Engineer: The target is holo-[acyl-carrier-protein] synthase from Bacillales.

Target sequence: MIEGTGIDVIEIERVEKAGKRLAERVLTDMERQEFERLEGRRRWEYLAGRYCVKEAYAKANGTGIGTNVSFQDITTVRSENGRPYLTVRREARRLHVSISHTHDLACAQVIIES

Starting minibinder: QKDNTVTITKSDDSAESTYVDKDGNEYSSKVRLKLSKSERKQLAKAVKSGDEEKAEALKKKLTVTFKEKINGKLVTSTLRPDGKVEFKQ

Predicted complex (target, then binder):
Amino acid sequence: MIEGTGIDVIEIERVEKAGKRLAERVLTDMERQEFERLEGRRRWEYLAGRYCVKEAYAKANGTGIGTNVSFQDITTVRSENGRPYLTVRREARRLHVSISHTHDLACAQVIIES
Amino acid sequence: QKDNTVTITKSDDSAESTYVDKDGNEYSSKVRLKLSKSERKQLAKAVKSGDEEKAEALKKKLTVTFKEKINGKLVTSTLRPDGKVEFKQ
């Protein structure tokens, strides 16, 4: 049963302009390790995608970031075949995540299923 | 066993990906972003110049549609300009 969905979109250049301060606020330790290894455009695409996932989860859950769930509670991990999956602290429901970007926009969807 | 992922096609307003896991479950995602060509240029200009109010106003006009295929089941979600998500299964 699908209990919620959320979509978020952000401009990759806006993320790049916000820079490493945004990364410090948004990324978990695990995600930050990957961010640190990336350079150039790939780095900002990565951050933009992870930001979108976290906002999309908050929308799907029906809450905002900062009340019942923080950026640090939400981690996107890639499986060995490259497929992303989402883990959220204290979240037992099944989560589906999709992350995409075009040349200038990043977007993500989160689906919550019981 | 890194061969279970299919590389995606991208354009200015769409992207598509397909994944098959070790158990043979198929996952695909198609996304389309809809905003006029003129408004896409205005959005890019607003972001570059730091005009956050204009960038947000233009982004609110954006329609985003995800079409997901999860274990043979098609799921469609659309973010509309009013901020609501329409969901279809």

Analyst: All structures and binding outcomes here are computed, and none has been measured.

Engineer: What happens with binder edits E56W, in helix 2, and F66Y, in strand 4?

Analyst: The pair scores far below the parent. W56 trades a salt bridge with target R14 for contact with E11. Y66 keeps most of F66's neighbours and hydrogen-bonds to target S100, but leaves C107. Either the lost charge pair or the added hydroxyl could be costly.

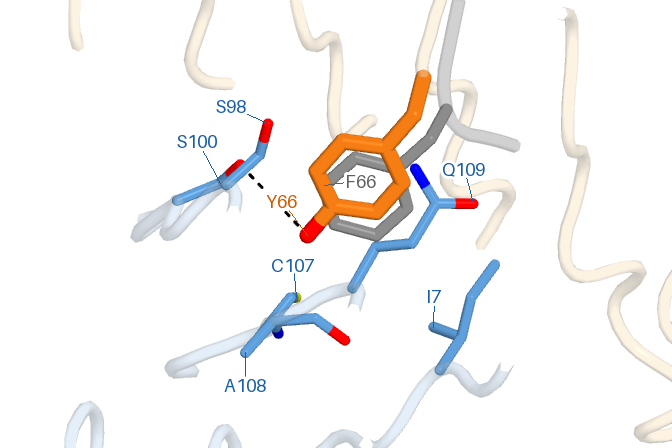
F66Y near target I7, S98, S100, C107, A108 and Q109, with the old side chain gray, the new orange and the target blue. Dashes in these pictures mark polar contacts in a single prediction; only those that persist from model to model count as bonds in the text.

Engineer: And K10R in strand 1, with V64I in strand 4?

Analyst: The score is essentially unchanged, so the parent stays. R10 keeps the hydrogen bond to target H101, touches T102 and forms a salt bridge with E45. I64 meets the same target I7 and V9 as valine. The extra contacts bring no predicted gain.

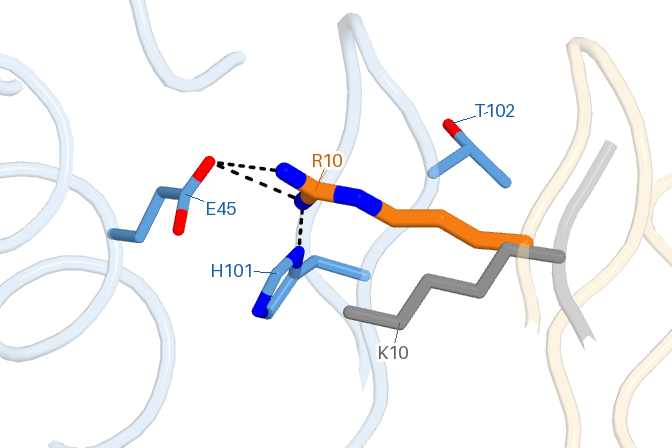
K10R with target E45, H101 and T102.

Engineer: What about T5Y in strand 1 and V47W in helix 1?

Analyst: The calculation strongly disfavors them. Y5 loses threonine's hydrogen bond to the target's N81 backbone. W47 reaches target I10 and L105 but gives up E13 and a backbone bond to K17. Either ring may be too bulky.

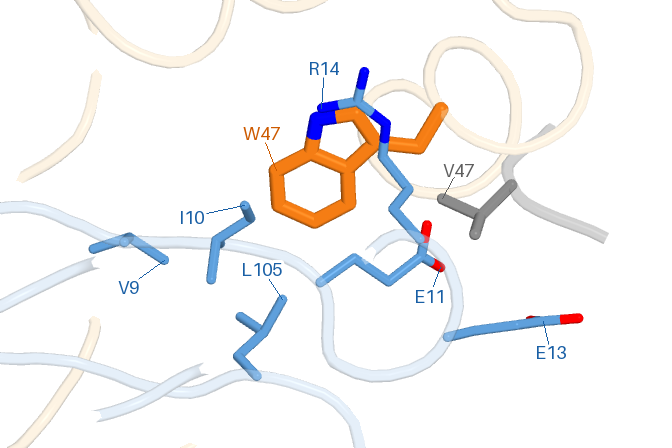
V47W with target V9, I10, E11, E13, R14 and L105.

Engineer: How do E68D in strand 4 and L79I in strand 5 fare?

Analyst: The modelled interaction gets much weaker. The shorter D68 still hydrogen-bonds to target S98, but no longer to Q109. I79 stays against target I7, though its branching may fit differently. This step cannot separate the two.

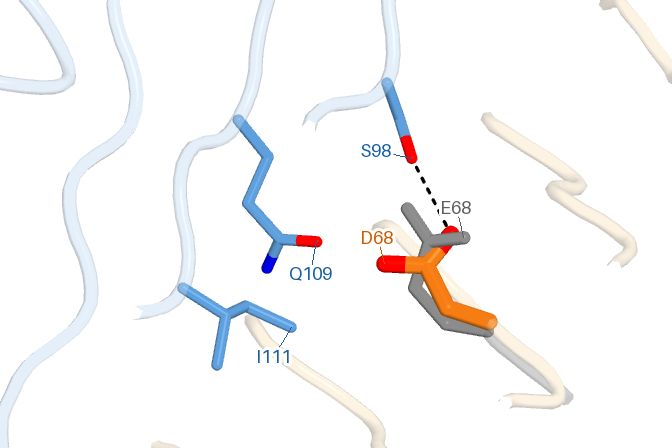
E68D with target S98, Q109 and I111.

Engineer: Next, S28V in strand 3 and F87I in strand 6?

Analyst: This scores above the parent and replaces it. Residue 28 has no lasting target contact either way, though valine generally suits strands. I87 keeps phenylalanine's contacts with target I2 and T5, and binder L33 gains target V9. Better sheet stability or fit is plausible, but neither edit is isolated.

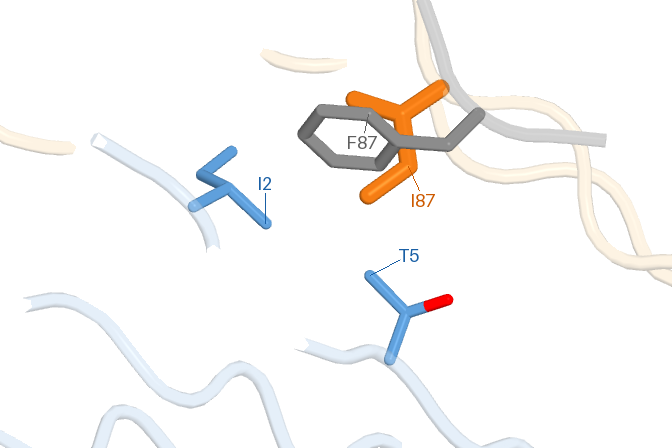
F87I with target I2 and T5.

Engineer: What of K59L in helix 2, with E68P?

Analyst: They land far below the new parent. L59 touches target E11 and L105 but cannot make lysine's hydrogen bond to the V9 backbone. P68 touches target I111 and loses the S98 bond. Proline also lacks a backbone NH, which may disrupt the strand.

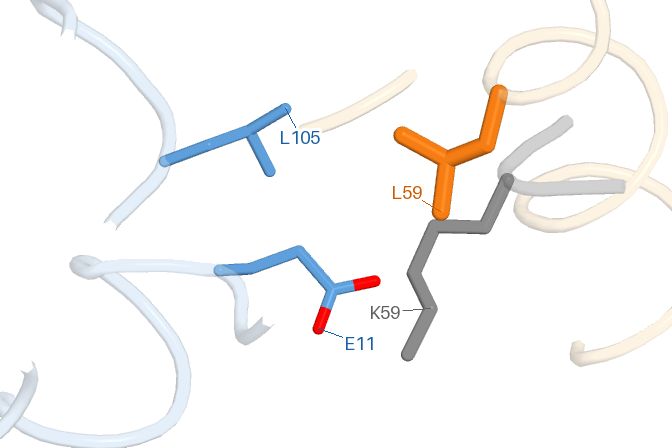
K59L with target E11 and L105, the old binder laid onto the new pose.

Engineer: And F66Y together with S77E in strand 5?

Analyst: These are heavily disfavored, and the binder cannot be placed reliably, so new contacts are unknown. In the parent, F66 lies across target I7, S98 and C107 to Q109, while S77 hydrogen-bonds to Q109. Both F66Y variants fare badly, hinting that the hydroxyl is unwelcome, though glutamate may also crowd the site.

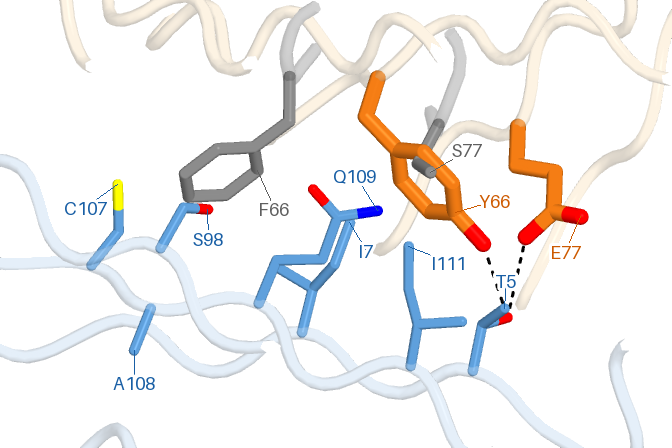
F66Y and S77E with target T5, I7, S98, C107, A108, Q109 and I111.

Engineer: How about E52D in helix 2, with E68D?

Analyst: The modelled interaction holds level, and the parent stays. Either acid at 52 only grazes target R14. D68 bonds to both target S98 and Q109 here, so aspartate can serve. That casts suspicion on L79I in the earlier pairing, although the parent differs.

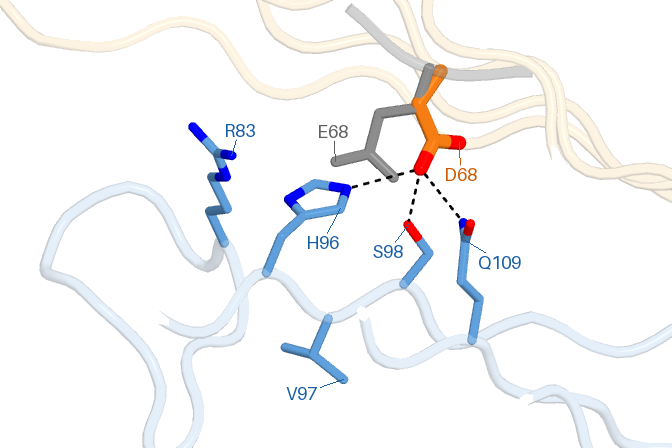
E68D with target R83, H96, V97, S98 and Q109.

Engineer: What do K2L, in the opening loop, and R40T, in helix 1, do?

Analyst: They score below the parent. L2 gains contact with target E80, while residue 40 shifts from brushing L105 to brushing D104. The contacts don't explain the drop, though removing two positive charges near acidic residues might matter.

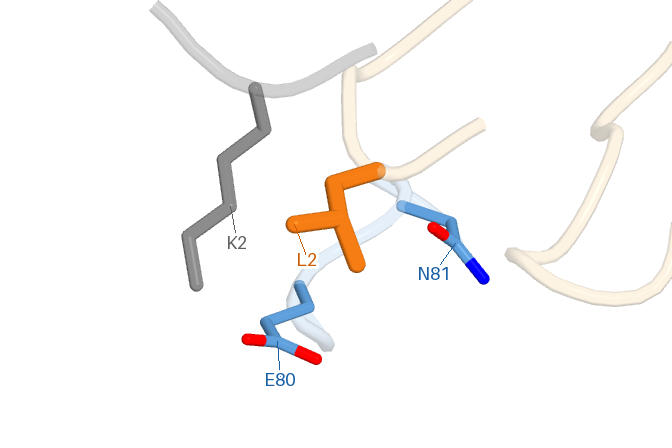
K2L with target E80 and N81, the old binder laid onto the new pose.

Engineer: And K10D with L79F?

Analyst: The calculation has no real preference, so neither is kept. D10 loses the salt bridge to target E45 and the hydrogen bond to H101. The larger F79 extends from target I7 to T5, G6 and Q109. Gain may offset loss, or both may matter little.

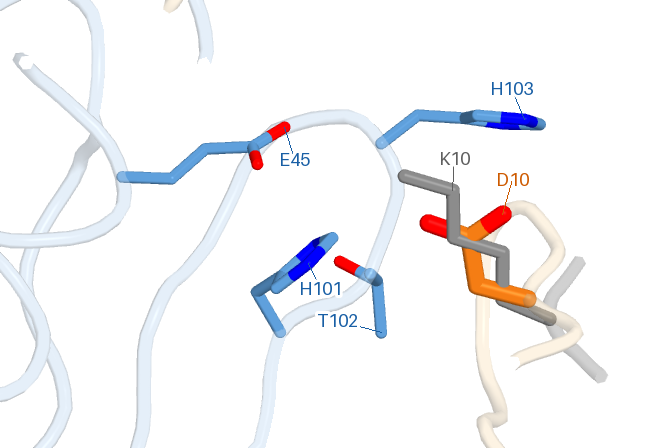
K10D with target E45, H101, T102 and H103.

Engineer: What about V20A in strand 2, with E56D?

Analyst: They tie with the parent, which stays. Residue 20 only skims target N81 either way. D56 sits near the like-charged target E11 but preserves the R14 salt bridge, suggesting that either acid can do this job.

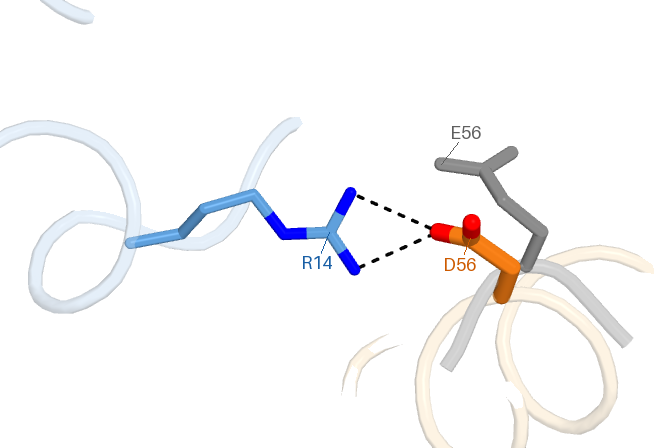
E56D with target R14.

Engineer: How do R40Q and E52Q compare?

Analyst: The modelled interaction gets weaker. Their faint contacts with target L105 and R14, respectively, disappear. Binder L33 also leaves target V9 and C107, and K59 loses its V9 backbone bond. Both variants lacking R40 score lower, so it may help indirectly, but neither isolates it.

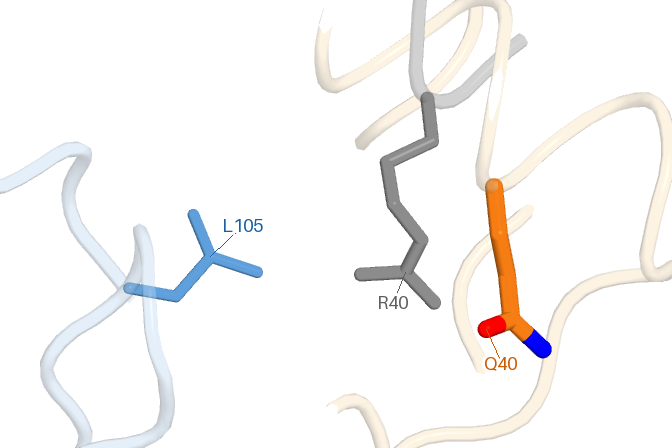
R40Q with target L105.

Engineer: And K10R paired with S77T?

Analyst: This pair is favored and becomes the parent. R10 adds a hydrogen bond to the backbone of target H101, though the E45 salt bridge goes. T77 keeps the bond to target Q109 and adds contact with I7, which suits its extra methyl. K10R was neutral alongside V64I, so threonine is the likelier contributor, although that remains an inference.

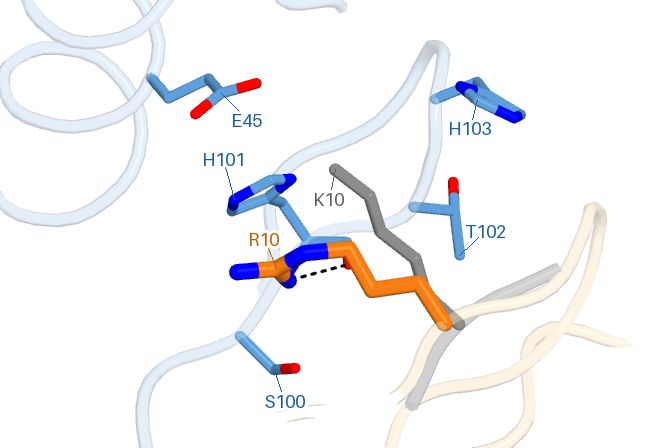
K10R with target E45, S100, H101, T102 and H103.

Engineer: What follows from N4P, in the opening loop, and E68M?

Analyst: The design scores below the parent. P4 keeps contact with target N81 but loses E80. M68 rests against target H96 and drops the S98 hydrogen bond. As with proline at 68, losing that polar partner may hurt.

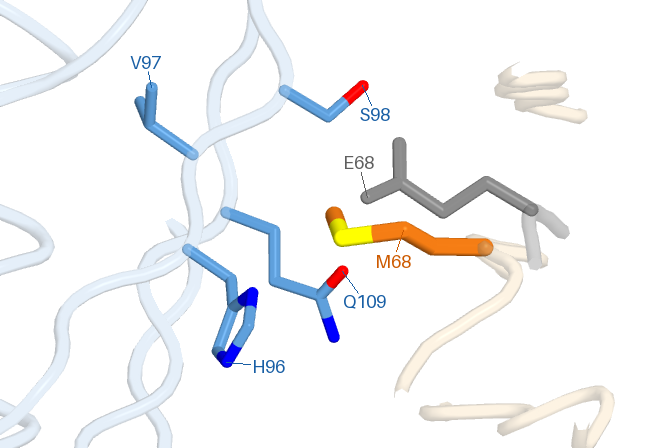
E68M with target H96, V97, S98 and Q109.

Engineer: And A15L in strand 2, with I87E?

Analyst: The score falls far below the parent's, and the binder's placement is too uncertain to read contacts. A15 sits at the edge of target S100 and H101, where leucine might clash. I87 covers target I2, T5 and I111, a largely nonpolar patch that probably suits a charge poorly.

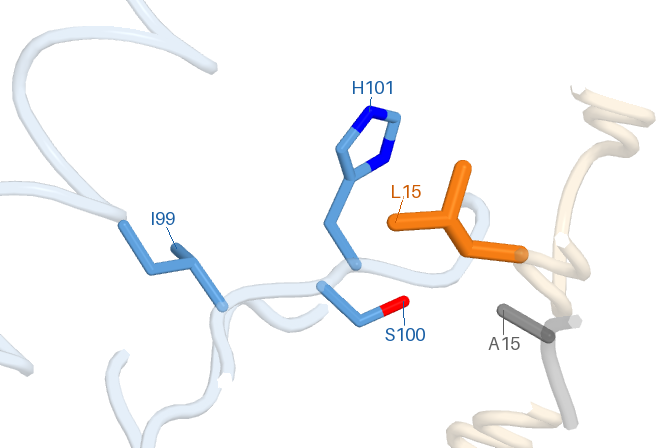
A15L with target I99, S100 and H101, the variant laid onto the earlier design's pose.

Engineer: What about K59R with F66Q?

Analyst: The modelled interaction becomes much weaker. R59 keeps the salt bridge with target E11, although binder E56 loses its own with R14. Q66 hydrogen-bonds to target S98 but gives up the ring's broad contact with I7 and C107 to Q109. That lost packing is the likelier cause.

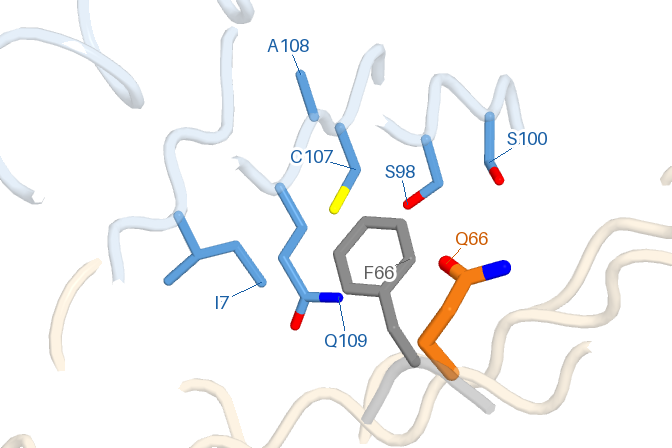
F66Q with target I7, S98, S100, C107, A108 and Q109.

Engineer: Which design comes out best overall?

Analyst: The one carrying K10R, S28V, S77T and F87I, which scores far above the start and has a confidently predicted interface.

Final sequence: QKDNTVTITRSDDSAESTYVDKDGNEYVSKVRLKLSKSERKQLAKAVKSGDEEKAEALKKKLTVTFKEKINGKLVTTTLRPDGKVEIKQ

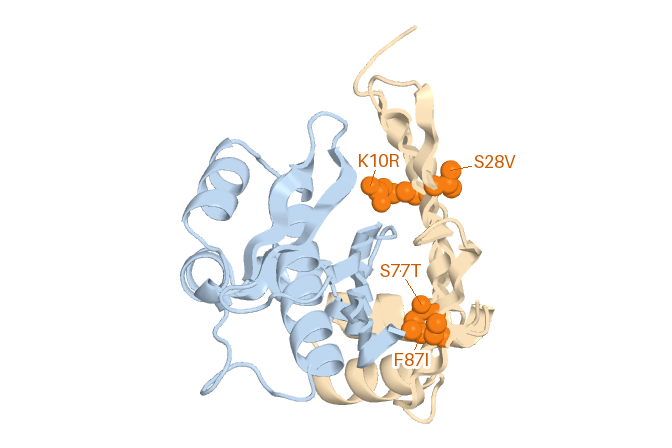
The final complex, target pale blue and binder pale orange, with side chains that differ from the start as orange spheres.

Engineer: So what does this target want from a binder?

Analyst: The predictions favor a largely nonpolar sheet laid against the target's strands. Binder F66 covers target I7 and C107 to Q109, with V64, T77 and L79 also meeting I7. Binder L33 meets target V9, L105 and C107, I87 covers I2, T5 and I111, and Y19 lies along N81 to P84.

Around this core, they favor an acid at binder 68 for target S98, a small hydroxyl side chain at 77 for Q109, an acid at 56 for R14 and lysine at 59 for E11. Arginine at 10 suits target H101, though that position seems tolerant.

With the caution that every edit came paired, the predictions argue against tyrosine or glutamine at 66, glutamate at 77 or 87, proline or methionine at 68, isoleucine at 79, bulky rings at 5, 47 or 56, and removing R40.